# Side-chain changes in a minibinder against a PDZ domain-containing protein

A helical methionine, its flexible, nonpolar side chain following directly on a glutamate, typifies this site on a PDZ domain-containing protein from Pseudomonadota. The site also includes other methionines, a glycine-rich loop and strands bearing both aliphatic and charged residues.

Target sequence: MSLYDDMETMVGEMLAPESEGGLGQGAVQLIRVTPGVPDSAKPWLPVQPTEQTELLKGAVKGVSSKLVGTEVGSAVILASDREAICAAPNMRYQAGDILSVDGVRVNILSVQRIPEAGTTVAVKFIVRS

Starting binder, 93 residues: SARIELFFALGDIVAEGLENGESPRDIADALLDAADSIARRRKLSQNTKFFVELVREAFSLFANSGPKADKKLEFLLKRMLRFLRAFKKRNSQ

Predicted complex (target, then binder):
Amino acid sequence: MSLYDDMETMVGEMLAPESEGGLGQGAVQLIRVTPGVPDSAKPWLPVQPTEQTELLKGAVKGVSSKLVGTEVGSAVILASDREAICAAPNMRYQAGDILSVDGVRVNILSVQRIPEAGTTVAVKFIVRS
Amino acid sequence: SARIELFFALGDIVAEGLENGESPRDIADALLDAADSIARRRKLSQNTKFFVELVREAFSLFANSGPKADKKLEFLLKRMLRFLRAFKKRNSQ
Repeated sequence: MSLYDDMETMVGEMLAPESEGGLGQGAVQLIRVTPGVPDSAKPWLPVQPTEQTELLKGAVKGVSSKLVGTEVGSAVILASDREAICAAPNMRYQAGDILSVDGVRVNILSVQRIPEAGTTVAVKFIVRS
Repeated sequence: SARIELFFALGDIVAEGLENGESPRDIADALLDAADSIARRRKLSQNTKFFVELVREAFSLFANSGPKADKKLEFLLKRMLRFLRAFKKRNSQ
């Protein structure tokens, strides 16, 4: 059993929902919206986007006051922004994707992988309503 | 190895702190201080450094979670102790 397997297990236990003994809070879902596929028989119809979702083991809090006013990409972090630390998702994730926190969709402003290189064990998202 | 020295030391700090009834915040501070001290003396792999960073972020996340912060930090420390004890058992043979 590798060190990465042990770390993944620990992160999963720590961020599991409280009902499973963890510290996870609320329902945290990662949502990736992709363009729909046109119906070739009816190409004039609007194309419905498709959503891929993954329930994450994670916890959400307000951003650290030290981060308010700093820049992330092209955005300046606001006091109303939040941080989510999650066990590494299985599906792809990037800034611009959506996080659903207790059923409320918020935009992912930034993604920090932990560790940055190699096998990702956890991810920190900064999100905005 | 440096990773073994680190994880054994962290495990001892958490175990002794919990046994002695130290506050969860004091235990977390001692744990992170020890990690920083070892990192200055030893060449840690990038994976080991990122474990410390993960732990620091988790402590920050839960330490600022209001009136239940100490209970949440204690829970985190107990899960960490389970991990550190398992690591010690596997790496002592």

Binder helix 3 reaches the target's strands and helical residues, while helix 4 runs along the stretch from target Leu3 to Leu23. All structures and binding outcomes here are computational estimates, and none has been measured. Each step alters the template, meaning the best design so far, and is compared with it.

## The strand face and the ends of the site

Step 1 checks Glu57Thr in silico, and predicted binding looks unchanged. On helix 3, Glu57 forms a salt bridge with target Lys124 but lies near the like-charged target Glu83. Threonine gives up both and rests against target Ile85, so gains and losses may cancel. Glu57 stays.

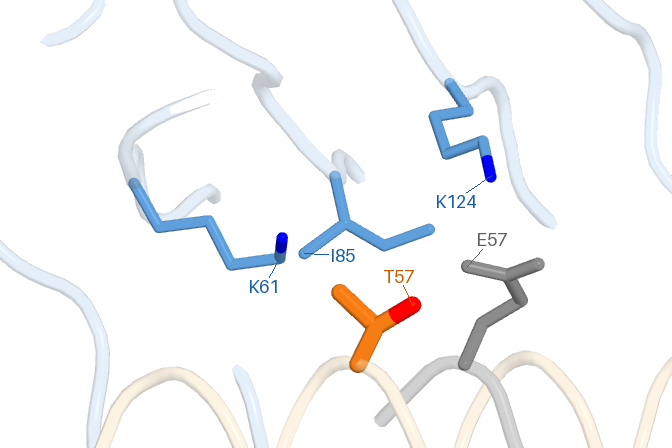
Glu57Thr beside target Lys61, Ile85 and Lys124, with the old side chain gray, the new one orange and target residues blue. Dashes in these pictures mark polar contacts in a single prediction; the text counts only contacts that most of the models share.

In step 2, the modelled interaction of the Arg90Pro variant loses strength against the template. Arg90, on helix 4, pairs with target Asp6, whereas the variant cannot be placed reliably. Loss of that salt bridge, distortion of the helix or both may be responsible, and arginine is retained.

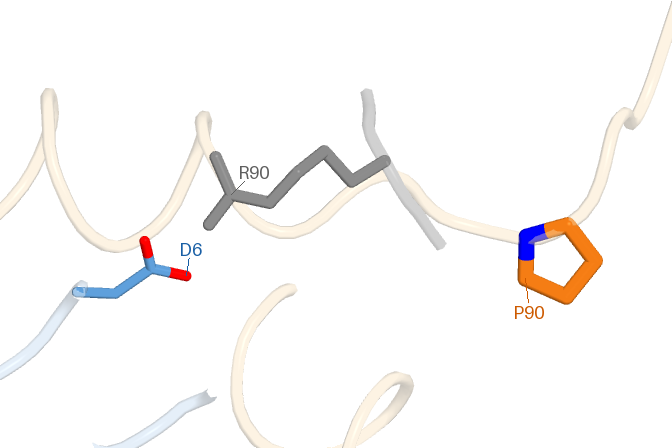
Arg90Pro, laid onto the template's pose, near target Asp6.

With Phe75Thr in step 3, predicted affinity stays where it was. The helix 4 ring covers target Gly21, Gly22 and Leu23, while threonine only grazes Gly21. A new contact between binder Ser60 and target Lys61 may compensate. The template keeps Phe75.

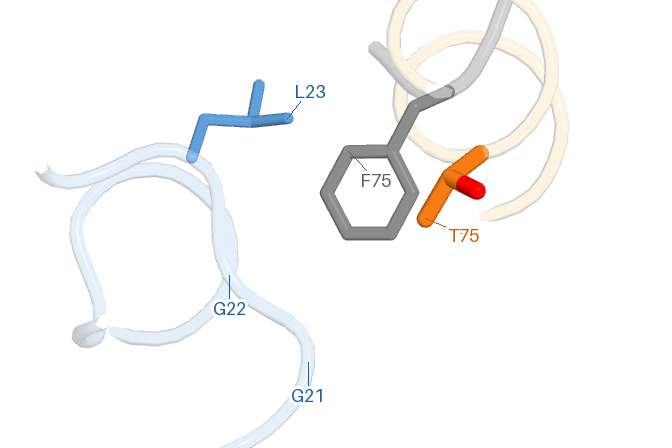
Phe75Thr beside target Gly21, Gly22 and Leu23.

Applied to helix 1 in step 4, Arg3Tyr is predicted to be neutral for binding. Arginine hardly reaches target Leu3; tyrosine lies against it and hydrogen-bonds to target Asp6. Other contacts are both gained and lost, perhaps offsetting this, and the change is set aside.

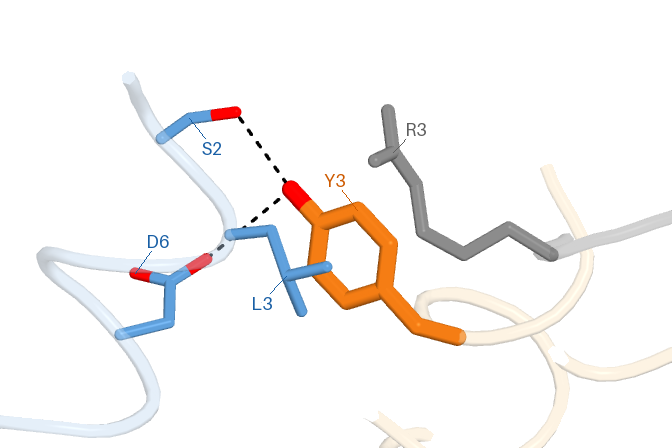
Arg3Tyr near target Ser2, Leu3 and Asp6.

## The methionine patch and its neighbors

Provided Arg79Pro is present, as in step 5, the binder's hold is expected to tighten. Arg79, on helix 4, contacts target Glu13, and proline touches both Glu13 and Met14. Binder Leu76, Met80 and Phe87 also gain contacts with target Leu23, Met14 and Leu3, respectively. Proline usually disturbs a helix, but here it may let the nonpolar face settle closer. This variant becomes the template.

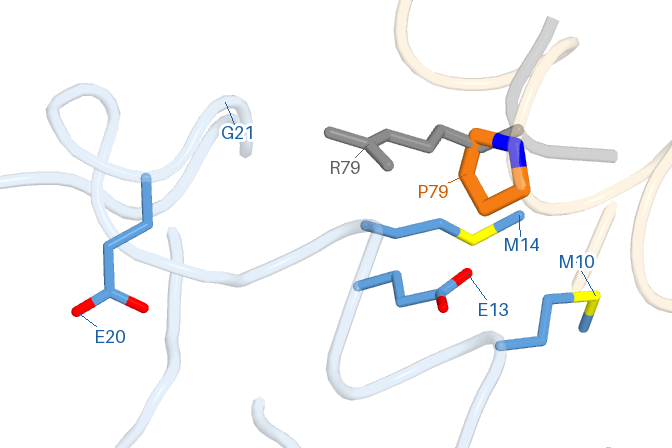
Arg79Pro among target Met10, Glu13, Met14, Glu20 and Gly21.

Step 6 evaluates Val55Phe computationally, and it appears to make little difference. Valine on helix 3 has no consistent partner, whereas the larger ring reaches target Met10. Several contacts form elsewhere and binder Asn47 loses its packing against target Tyr4, with no net advantage. The template is unchanged.

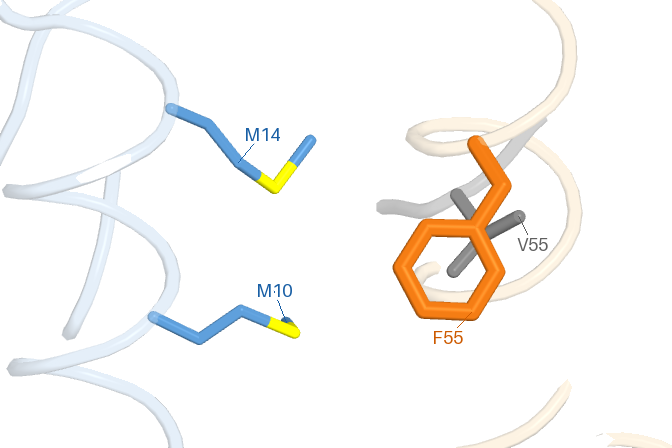
Val55Phe near target Met10 and Met14.

The Met80Leu variant of step 7 keeps the template's predicted binding strength. Met80, on helix 4, nestles against target Met10 and Met14, which the shorter leucine only brushes. Close packing here seems dispensable, although methionine is carried forward.

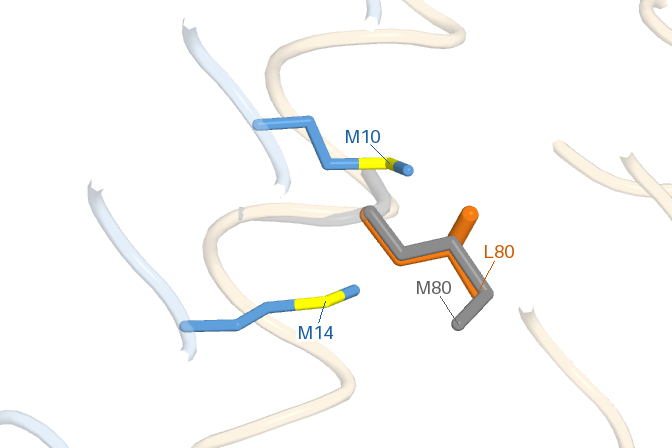
Met80Leu beside target Met10 and Met14.

## Helix 3 along the strands

With Glu53Pro in step 8, computed affinity falls sharply. Glu53 makes only a glancing contact with target Gln112, yet the variant has no dependable bound arrangement. Proline lacks a backbone amide hydrogen and probably disrupts helix 3 amid its contacting residues. The change is rejected.

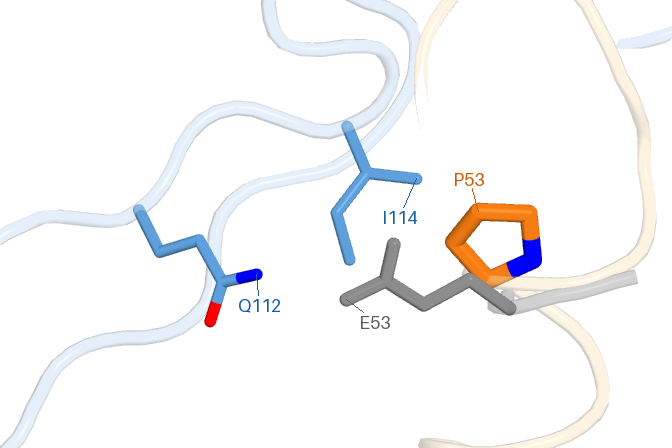
Glu53Pro near target Gln112 and Ile114.

Introduced in step 9, Ala58Leu is predicted to benefit binding. Alanine makes no lasting contact, while leucine extends just far enough to meet target Met14, Leu15 and Ile85. These contacts are light, but they suggest partial filling of a nonpolar gap between the target's helix and strand. Leu58 joins the template.

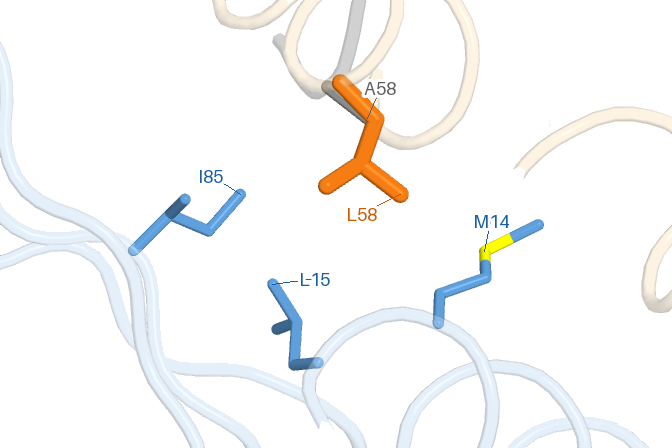
Ala58Leu among target Met14, Leu15 and Ile85.

When Leu58Trp and Phe62Trp are both present, in step 10, the binder's grip is expected to loosen greatly. In the template, Leu58 makes those light contacts and Phe62 lies against target Leu23 and Ala59. The double variant cannot be positioned with confidence. Two indole rings a turn apart may overcrowd the surface, though neither can be blamed alone, and both are dropped.

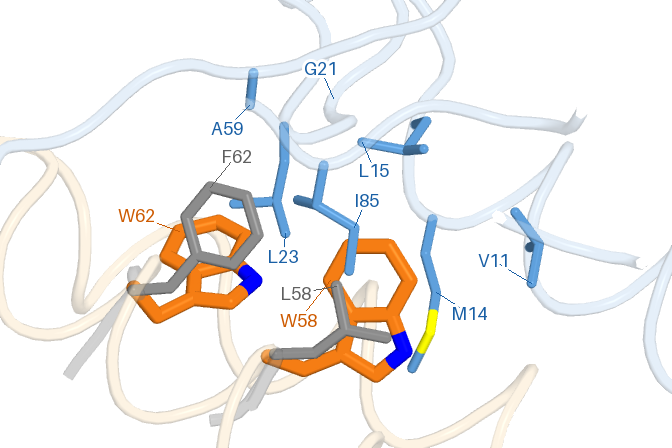
Leu58Trp and Phe62Trp near target Met14, Leu15, Leu23, Ala59 and Ile85.

## Around target Leu3 and Tyr4

Step 11 tests Asn47Asp in silico, and binding looks much the same. Asn47, on helix 3, skims target Tyr4, Met7 and Pro115. Aspartate sits against target Leu3 and Tyr4, while binder Arg3 loses its contact with Leu3. The exchange seems even, and Asn47 remains.

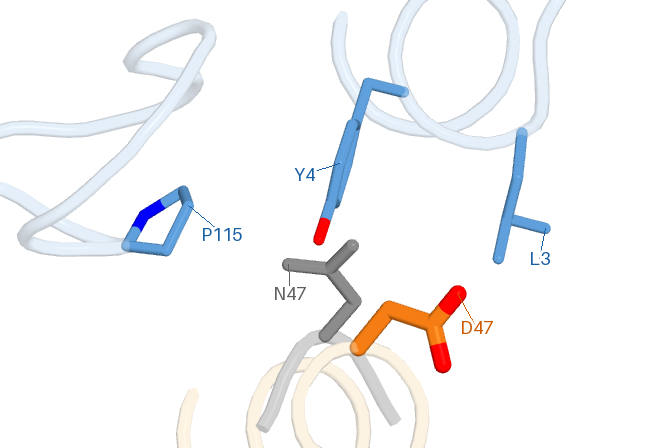
Asn47Asp near target Leu3, Tyr4 and Pro115.

In step 12, the computed interaction of the Arg3Phe variant matches the template's. Arg3 now contacts target Leu3, as does the replacement ring. Binder Phe7 and Asn47 also reach that leucine, but the extra coverage brings no evident reward, and the change is not adopted.

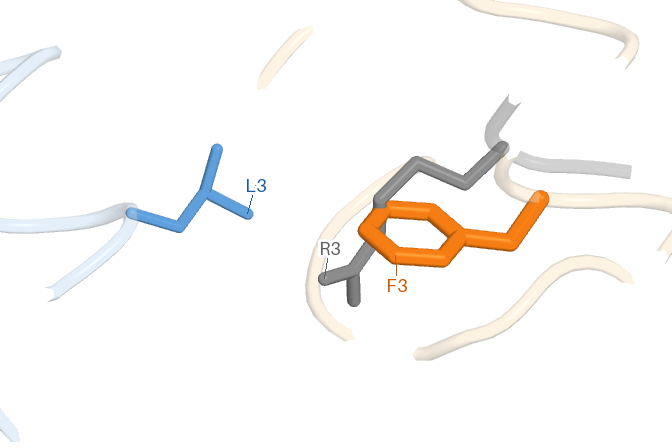
Arg3Phe beside target Leu3.

## Target Ile114 and the adjoining loop

With Leu54Ser in step 13, predicted affinity falls. From helix 3, Leu54 lightly touches target Met10, Val11, Ile85, Ile114 and Ala122, whereas serine maintains no contact. A small polar group probably leaves this hydrophobic space unfilled, so leucine stays.

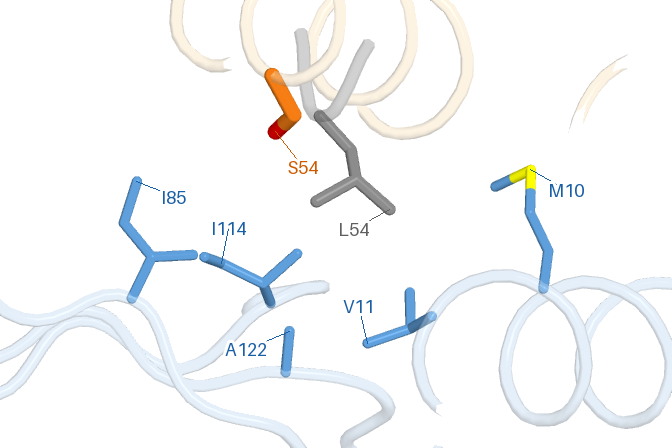
Leu54Ser among target Met10, Val11, Ile85, Ile114 and Ala122.

Applied in step 14, Phe50Glu is predicted to be highly beneficial for binding. The helix 3 ring contacts target Tyr4, Met7, Ile114, Pro115 and Val121. Glutamate instead hydrogen-bonds to the backbone of target Glu116, despite that residue's nearby negative charge. Binder Asn47 gains a hydrogen bond to the backbone of target Ala117, and binder Leu54 closes on target Ala122. Polar anchoring of this loop may outweigh the lost packing. Glu50 enters the template.

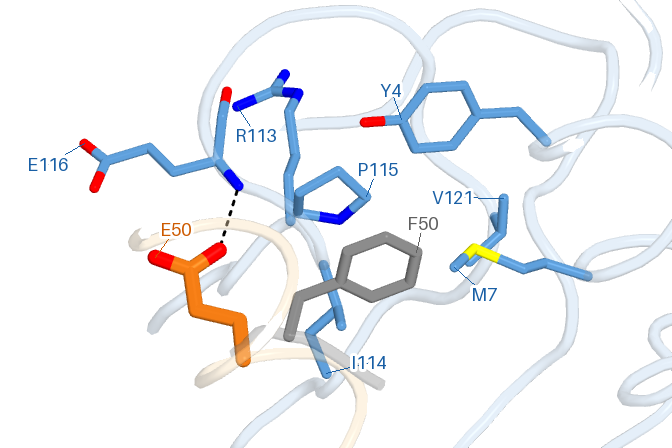
Phe50Glu near target Tyr4, Met7, Ile114, Pro115, Glu116 and Val121.

## The target helix and the glycine-rich loop

With Arg82Glu in place in step 15, the binder's hold is expected to stay level. On helix 4, a salt bridge to target Glu13 gives way to neighboring like charges. The contacts do not explain why this is tolerated. Arg82 is retained.

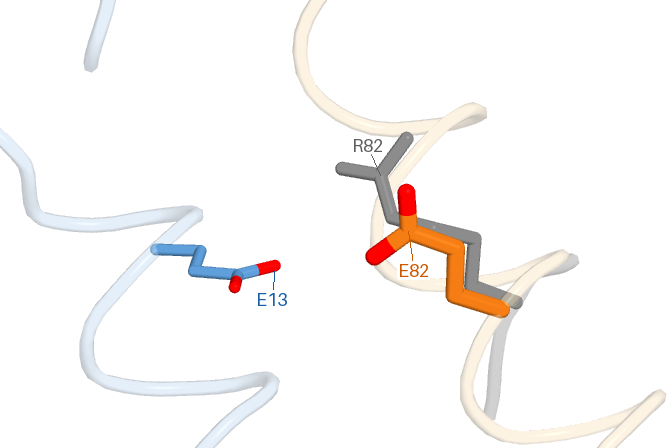
Arg82Glu beside target Glu13.

Step 16 checks Val55Phe and Phe62Ala together in silico, and the pair looks like an improvement. Val55 scarcely meets target Met10, while Phe55 lies against Met7 and Met10. Phe62 contacts target Leu23 and Ala59, while Ala62 merely brushes Leu23. Binder Phe51 trades target Met10 for Tyr4 and Pro115, and binder Phe59 gains target Met14. Redistributing bulk may seat helix 3 better. Val55Phe was neutral on an earlier template and Phe62Ala is untested alone, so neither earns separate credit. Both are carried forward.

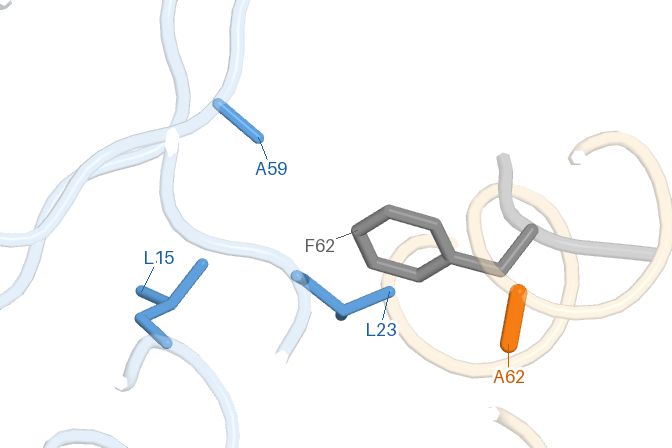
Phe62Ala near target Leu15, Leu23 and Ala59.

In step 17, the Phe75Arg variant preserves the modelled strength of the interaction. The ring spans target Ala16, Gly21 and Gly22, of which arginine keeps only Gly21. Binder Lys72 gains target Leu23 as binder Leu61 loses it, and binder Phe59 leaves target Met14. As with threonine, the loop appears not to require an aromatic partner. The template stands.

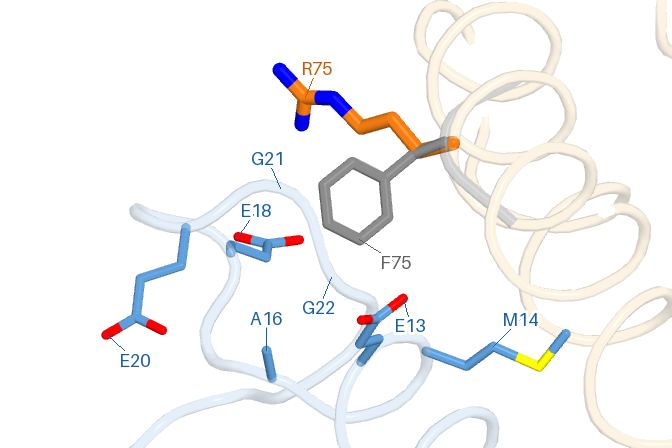
Phe75Arg near target Ala16, Glu18, Glu20, Gly21 and Gly22.

## The complete interface

The best design is the step 16 variant, which carries Phe50Glu, Val55Phe, Ala58Leu, Phe62Ala and Arg79Pro. Its interface is modelled with confidence, and its predicted binding is far better than that of the starting design.

Final binder sequence: SARIELFFALGDIVAEGLENGESPRDIADALLDAADSIARRRKLSQNTKEFVELFRELFSLAANSGPKADKKLEFLLKPMLRFLRAFKKRNSQ

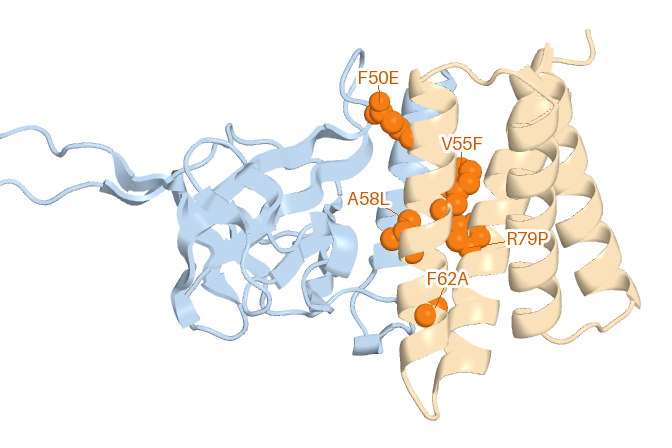
The final complex, with the target pale blue, the binder pale orange and side chains that differ from the start as orange spheres.

The predictions favor a nonpolar center with polar anchors at its edges. Binder Phe51, Phe55, Phe59, Leu76, Pro79, Met80 and Phe83 cover target Met7, Met10 and Met14. On the binder, leucine is preferred to serine at position 54 and to alanine at 58, and a ring at 55 works well together with a small residue at 62. At the edges, the models favor glutamate at binder position 50, bonded to the backbone of target Glu116, and retain Arg90 opposite target Asp6.

Binder positions 3, 47, 57, 75, 80 and 82 tolerate the replacements tried without predicted gain. The predictions argue against paired tryptophans at 58 and 62, a small polar residue at 54, and proline at 53 or 90, even though proline is favored at 79.